The target is the DUF1573 domain-containing protein from Ruficoccus sp. ZRK36.

Target sequence: MPVEVGQEQAVGVYAFKNTGNEPVTILDIHSNCGCTVPELEKKTYEPGESGEIKAIFTLGDRTGPQRKVLTVNTDMPGHPITRLVLEANIPKLMTIAPRILIWRKGTANENKEIYVTTDPANSISIEKDADGYDAPWYELVPDEDKPGRYVVLVHPESTEVSRKLKFLIVVTTPEGKQVKNGAFILVR

Starting binder, the first reference: LPPPPPLEFTLRLRFYRDPRDDRLDRRIPIRLAYEFDDGTVRRYDFTVTLTADGIHVSPPRPAR

Backbone model:
Amino acid sequence: MPVEVGQEQAVGVYAFKNTGNEPVTILDIHSNCGCTVPELEKKTYEPGESGEIKAIFTLGDRTGPQRKVLTVNTDMPGHPITRLVLEANIPKLMTIAPRILIWRKGTANENKEIYVTTDPANSISIEKDADGYDAPWYELVPDEDKPGRYVVLVHPESTEVSRKLKFLIVVTTPEGKQVKNGAFILVR
Amino acid sequence: LPPPPPLEFTLRLRFYRDPRDDRLDRRIPIRLAYEFDDGTVRRYDFTVTLTADGIHVSPPRPAR
Repeated sequence: MPVEVGQEQAVGVYAFKNTGNEPVTILDIHSNCGCTVPELEKKTYEPGESGEIKAIFTLGDRTGPQRKVLTVNTDMPGHPITRLVLEANIPKLMTIAPRILIWRKGTANENKEIYVTTDPANSISIEKDADGYDAPWYELVPDEDKPGRYVVLVHPESTEVSRKLKFLIVVTTPEGKQVKNGAFILVR
Repeated sequence: LPPPPPLEFTLRLRFYRDPRDDRLDRRIPIRLAYEFDDGTVRRYDFTVTLTADGIHVSPPRPAR
């Protein structure tokens, strides 16, 4: 299995073919993205031969603009370098800032805020974990002057004990599609 | 101007998903560019659509 449970990856496979009249040797493949590129066992490709360059990308930063570059170094005269550039703009259905609220143990138990922005046609809700974990007290406040903007006012029950709690911020589109993102509360 | 290099590339993307996650439908526009030493750039636009039923990739279209 190329992917472990609980982790998302994308695999880019660049199939290539030598369409020229001379052998081509791939000397090196360098990535600027921190992605994993397995070393090729076959490096020299005769005219008409094909191969593959695999790149494994971690999806942890899969929202918003992404640019991944592999640089292929060859022995082709006049064309030693080819850059394989992948640009993706993974849509954000919502932005959440911050995603973690922190109170220091034993300090004042003041309200803190999470700001959520989505397309004005979408709606926002808060969802407990599947097992019925209670979120800390919160209030979801839409900004009447800025459609699609919301404030989540958060007040933990106590700052006297270390804890980490999670609740889900849910965006629902007019078509009924949902995106759920966790927000975290830490007392430490 | 020299002809394009004789090494043609085609990109295939596969997404691997946490089987415990419910995914929402997404349409991800992607631009693929091949940049060559002579300054030539070939661009292709395509869309990856992620659904609960699977992953669909539109045919790549040449871009400006």

Every structure and outcome here is computed, and none has been confirmed by experiment.

Is the effect on affinity of changing proline 3 to asparagine and threonine 10 to glutamine positive, negative, or null?

Prediction: Null, so the reference stays. In the binder's opening loop, Asn3 gains a hydrogen bond from its backbone to the target's His79. In the first strand, Gln10 pairs with the target's Ala15 as threonine does, through backbone atoms that both share.

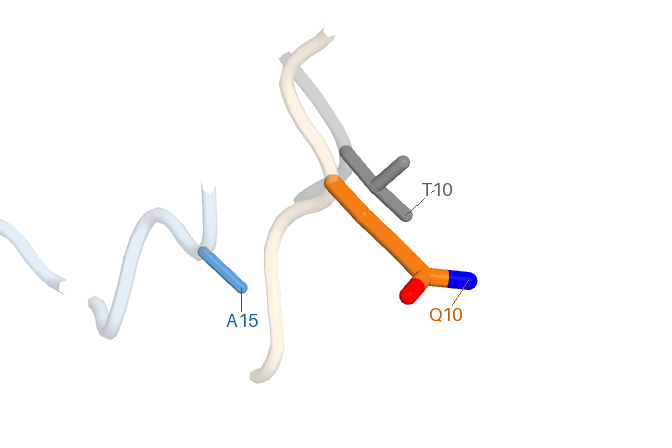
Threonine 10 to glutamine beside the target's Ala15, with the old side chain gray, the new one orange and target residues blue. The close-ups each come from a single predicted structure, whose polar contacts are dashed; a bond that most other predictions lack is treated as absent in the text.

Would the mutant with proline 5 to serine and tyrosine 16 to arginine hurt the binder's grip?

Prediction: No, binding should hold steady, and the reference stays. Loop residue Ser5 rests against the target's His79, as proline does. Arg16, in the first strand, keeps the backbone bond to the target's Gln9 but loses the ring's contact with Val11. New packing elsewhere may compensate.

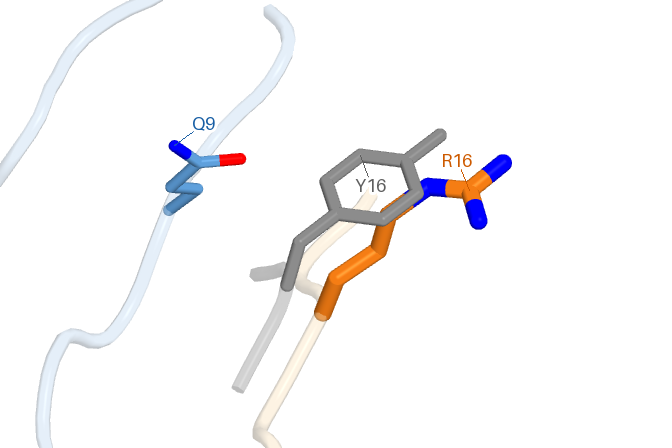
Tyrosine 16 to arginine by the target's Gln9, with the old binder laid onto the new pose.

Were the binder to carry alanine 33 to serine, how would it fare against the reference?

Prediction: Likely better, and this mutant becomes the reference. Both residues pair the second strand with the backbone of the target's Val85, while the binder's Glu35 loses a salt bridge to the target's Arg67. A small polar side chain may suit this spot, but the contacts do not explain the gain.

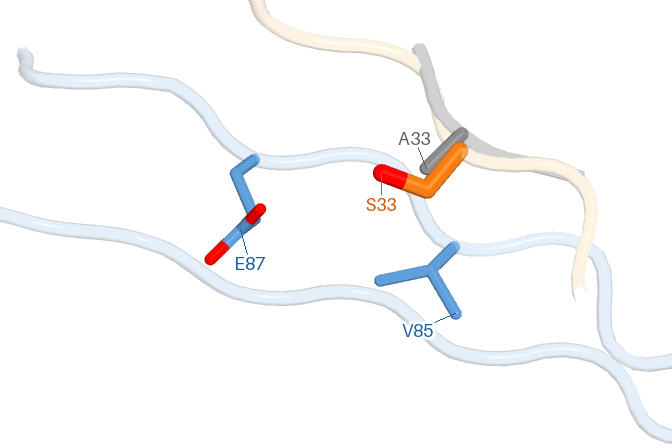
Alanine 33 to serine near the target's Val85 and Glu87.

Do leucine 32 to arginine and phenylalanine 36 to methionine together have a positive, negative, or null effect on affinity?

Prediction: Strongly negative, and both are dropped. In the reference's second strand, Leu32 grazes the target's Tyr14, Val85 and Leu86, and Phe36 lies against Thr82. The mutant cannot be placed reliably. A charge among hydrophobic residues is a plausible cause, though losing the ring could also matter.

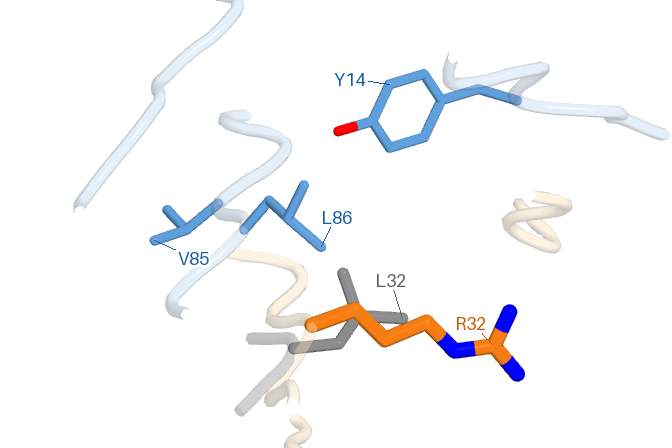
Leucine 32 to arginine near the target's Tyr14, Val85 and Leu86.

Would changing aspartate 18 to leucine weaken the binder's hold?

Prediction: Yes, binding should weaken, so aspartate stays. This loop residue only brushes the target's Gly6 in the reference, although it bonds to that backbone in the starting design. Leucine's side chain cannot hydrogen-bond and may unsettle the loop, but the mutant's position is too uncertain to tell.

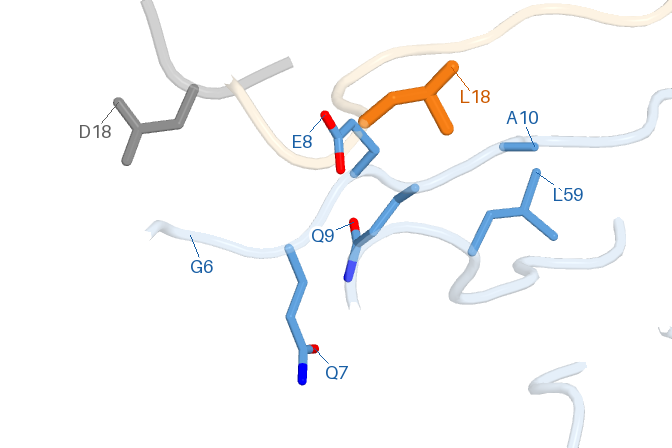
Aspartate 18 to leucine, laid onto the earlier design's pose, near the target's Gly6 to Ala10 and Leu59.

How would a binder with aspartate 22 to serine compare with the reference?

Prediction: Likely on par, and the replacement is not kept. Either residue makes only glancing contact with the target's Gln178, so the charge at this loop position seems to matter little.

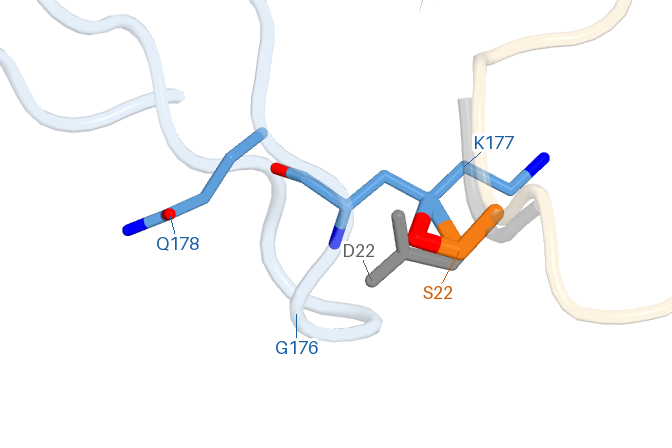
Aspartate 22 to serine near the target's Gly176, Lys177 and Gln178, with the old binder laid onto the new pose.

Is affinity raised, lowered, or unchanged by leucine 13 to methionine with proline 29 to leucine?

Prediction: Lowered, and the reference stands. Leu13, in the first strand, lightly touches the target's Val11, Gly12 and Leu86. Pro29, in the second, packs against the target's Asn89 and pairs with its backbone. The mutant has no dependable placement. Both replacements add flexibility, and either could loosen the fit.

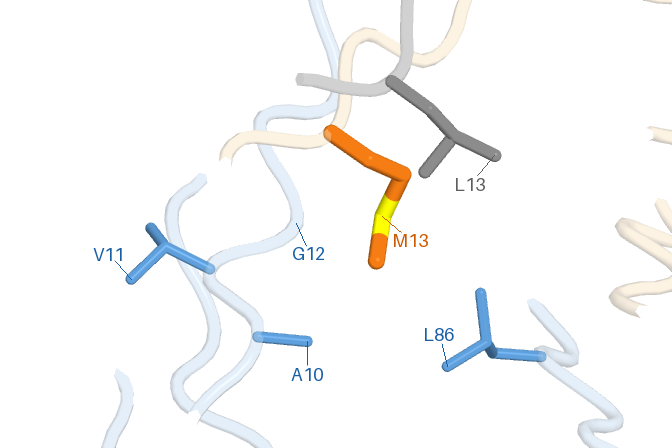
Leucine 13 to methionine near the target's Ala10, Val11, Gly12 and Leu86.

Would phenylalanine 36 to tyrosine hurt the binder's grip?

Prediction: No, binding should stay about the same, and the reference is unchanged. Either ring sits against the target's Thr82 from the end of the second strand, so the hydroxyl appears tolerated. The binder's neighbouring Asp37 gains a backbone bond to the target's Ile81, without clear benefit.

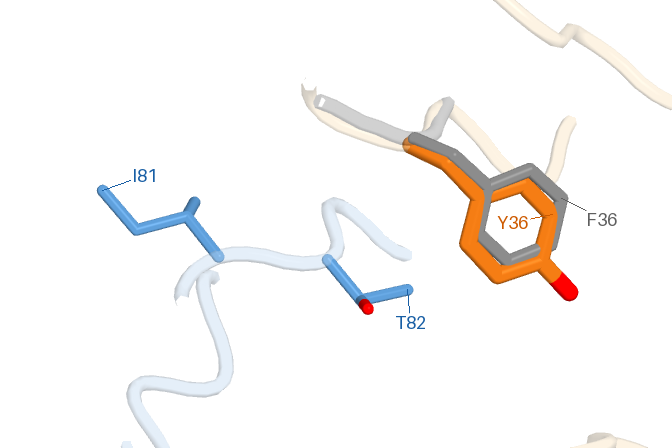
Phenylalanine 36 to tyrosine beside the target's Ile81 and Thr82, with the old binder laid onto the new pose.

Were the binder to carry serine 33 to methionine, how would it fare?

Prediction: Likely worse than the reference, so serine stays. Ser33 pairs the second strand with the target's Val85, whereas the mutant yields no trustworthy arrangement. Since alanine and serine both fit, methionine may be too long for this spot.

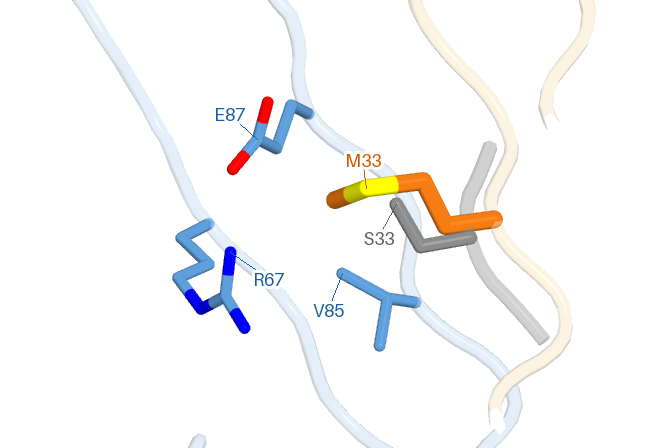
Serine 33 to methionine near the target's Arg67, Val85 and Glu87.

Is the effect of arginine 23 to leucine on affinity positive, negative, or null?

Prediction: Null, and arginine is retained. This loop residue trades a salt bridge with the target's Glu8 for hydrophobic contact with Ile90 and Pro91. The binder's Arg26 also loses its bridge to that glutamate, while its Asp21 escapes the like charge and its Arg20 finds hydrogen bonds to the target's backbone. Gains and losses seem to cancel.

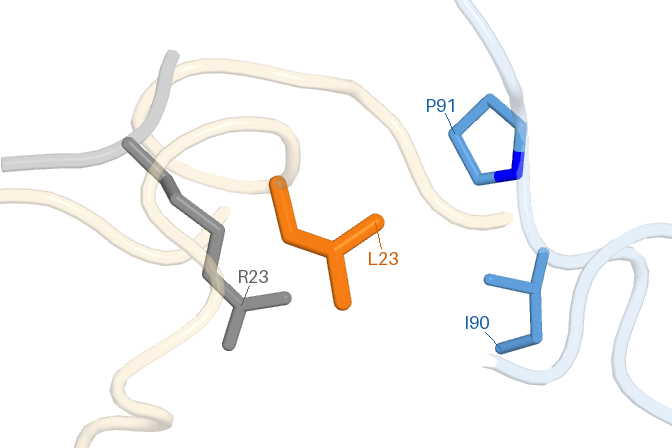
Arginine 23 to leucine by the target's Ile90 and Pro91, with the old binder laid onto the new pose.

Would proline 5 to alanine with leucine 11 to tyrosine weaken the binder's hold?

Prediction: No, binding should hold steady, and neither is kept. In the opening loop, Ala5 leans on the target's His79, where the reference's proline just skims Thr19. In the first strand, Tyr11 gives up leucine's packing against the target's Gly12 and Tyr14 and only grazes Val13, suggesting that this packing is dispensable.

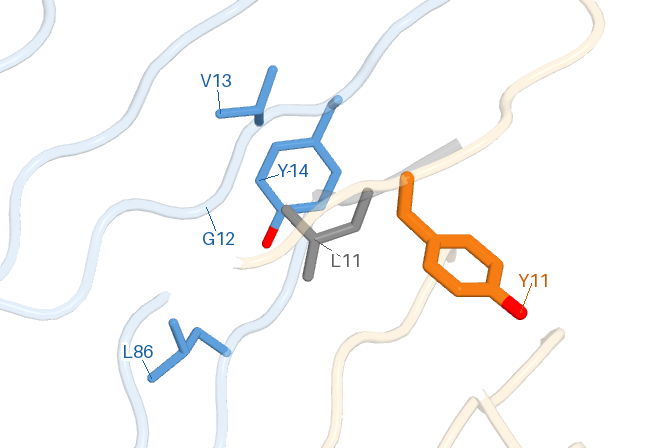
Leucine 11 to tyrosine near the target's Gly12, Val13, Tyr14 and Leu86.

How would a binder with leucine 11 to proline and aspartate 21 to glycine compare with the reference?

Prediction: Likely far better, and it becomes the reference. Pro11 also gives up leucine's packing, only brushing the target's Val13 and Ala15. Proline lacks a backbone NH, but this strand position makes no backbone bond to the target anyway. In the loop, Gly21 removes a negative charge near the target's Glu8 and makes no lasting contact.

Elsewhere, the binder's Pro6 gains a backbone bond to the target's Gly20, while its Leu7 and Phe9 lose some packing. Less repulsion, a freer loop or a stiffer strand could each help, and neither replacement can be credited alone.

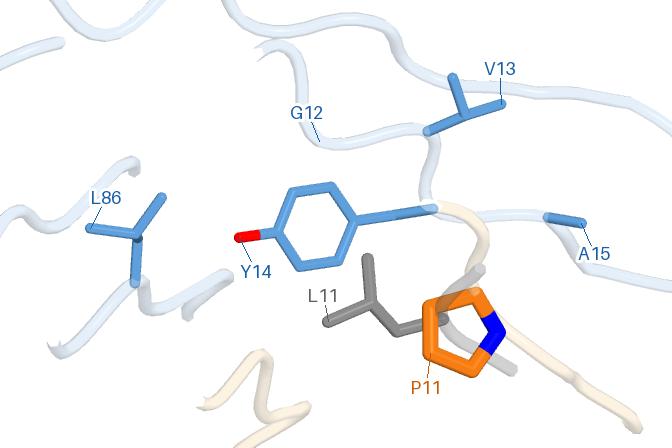
Leucine 11 to proline near the target's Gly12 to Ala15 and Leu86.

Do arginine 12 to tyrosine and phenylalanine 36 to tyrosine have a positive, negative, or null effect on affinity?

Prediction: Positive, and both enter the reference. In the first strand, Tyr12 keeps arginine's backbone pairing and packing with the target's Val13, and exchanges a salt bridge to Glu52 for a hydrogen bond. Tyr36 stays against the target's Thr82, and the binder's Leu7 and Phe9 recover packing. Tyr36 alone makes little difference in the earlier reference, which points tentatively to Tyr12, whose ring may cover the valine better.

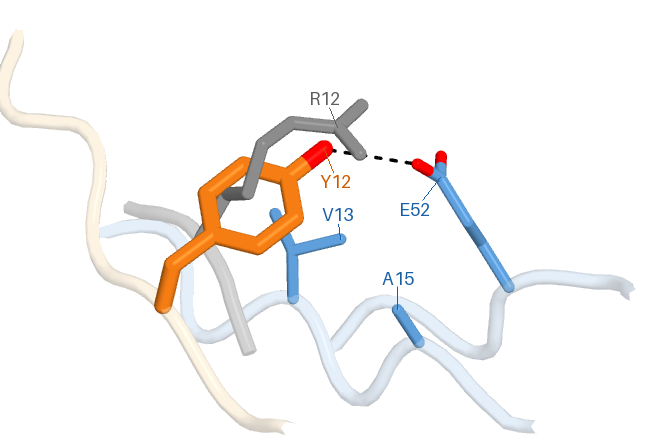
Arginine 12 to tyrosine near the target's Val13, Ala15 and Glu52.

Would leucine 13 to serine hurt the binder's grip?

Prediction: Yes, binding should weaken greatly, so leucine stays. Leu13 only skims the target's Ala10, Val11 and Gly12. With serine, which grazes the target's Val13 instead, the binder shifts and its Tyr12 loses backbone pairing with that valine. Leucine's branched hydrophobic bulk probably holds the first strand in place, which would also fit the poorer result of the mutant carrying methionine here.

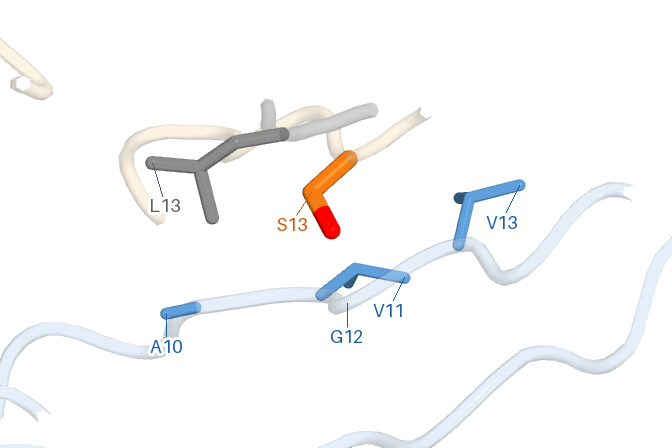
Leucine 13 to serine near the target's Ala10, Val11, Gly12 and Val13.

Were the binder to carry glutamate 8 to asparagine and arginine 17 to glutamine, how would it fare?

Prediction: Likely far worse than the reference, and both are dropped. In the first strand, Asn8 keeps the backbone bond to the target's Lys17 but loses glutamate's packing on Thr19. In the loop, Gln17 packs and hydrogen-bonds with the target's Glu8, which arginine hardly touches. The binder's Tyr12 loses its bond to the target's Glu52, and its Pro11 and Leu32 lose packing. Each replacement removes a charge near an opposite one on the target, which may matter, but their effects cannot be separated.

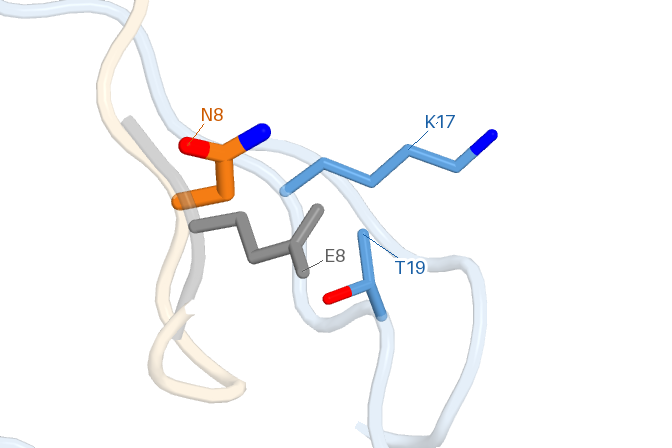
Glutamate 8 to asparagine beside the target's Lys17 and Thr19.

The best design overall carries leucine 11 to proline, arginine 12 to tyrosine, aspartate 21 to glycine, alanine 33 to serine and phenylalanine 36 to tyrosine. It is predicted to bind far better than the starting binder, with a confidently modelled interface.

Final sequence: LPPPPPLEFTPYLRFYRDPRGDRLDRRIPIRLSYEYDDGTVRRYDFTVTLTADGIHVSPPRPAR

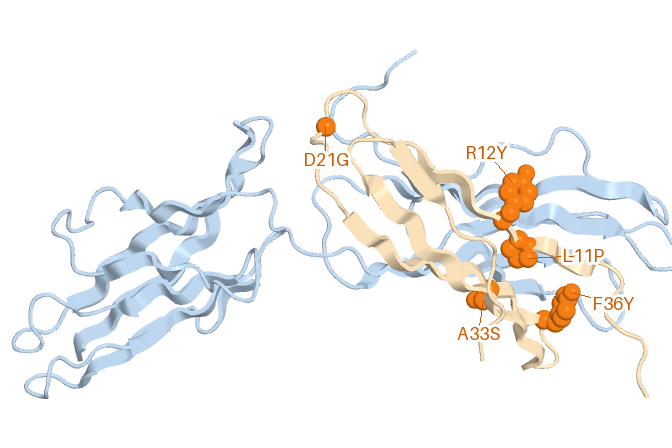
The final complex, with the target pale blue, the binder pale orange and side chains that differ from the start as orange spheres.

For this target, the predictions favor two binder strands that pair with its backbone. Binder positions 8, 10, 12, 14 and 16 run along the target from Lys17 to Gln9, and positions 29, 31, 33, 35 and 37 run from Asn89 to Ile81. Hydrophobic side chains fill in alongside: the binder's Leu7 and Phe9 around the target's Phe16, Phe15 against Ala10 and Leu59, and Ile30 and Leu32 against Leu86.

The models also favor leucine at binder position 13 despite its light contact, aspartate at 18, a small residue at 33, preferably serine, and an aromatic ring at 36. Proline at 11 with glycine at 21 is favored as a pair, as is tyrosine at both 12 and 36. Positions 3, 5, 10, 16, 22 and 23 appear tolerant of the replacements tried.

The predictions argue against a small polar residue at 13, leucine at 18 and a long side chain at 33. With less certainty, because these changes come in pairs, they discourage a charge at 32, replacing Pro29, and giving up the binder's Glu8 and Arg17.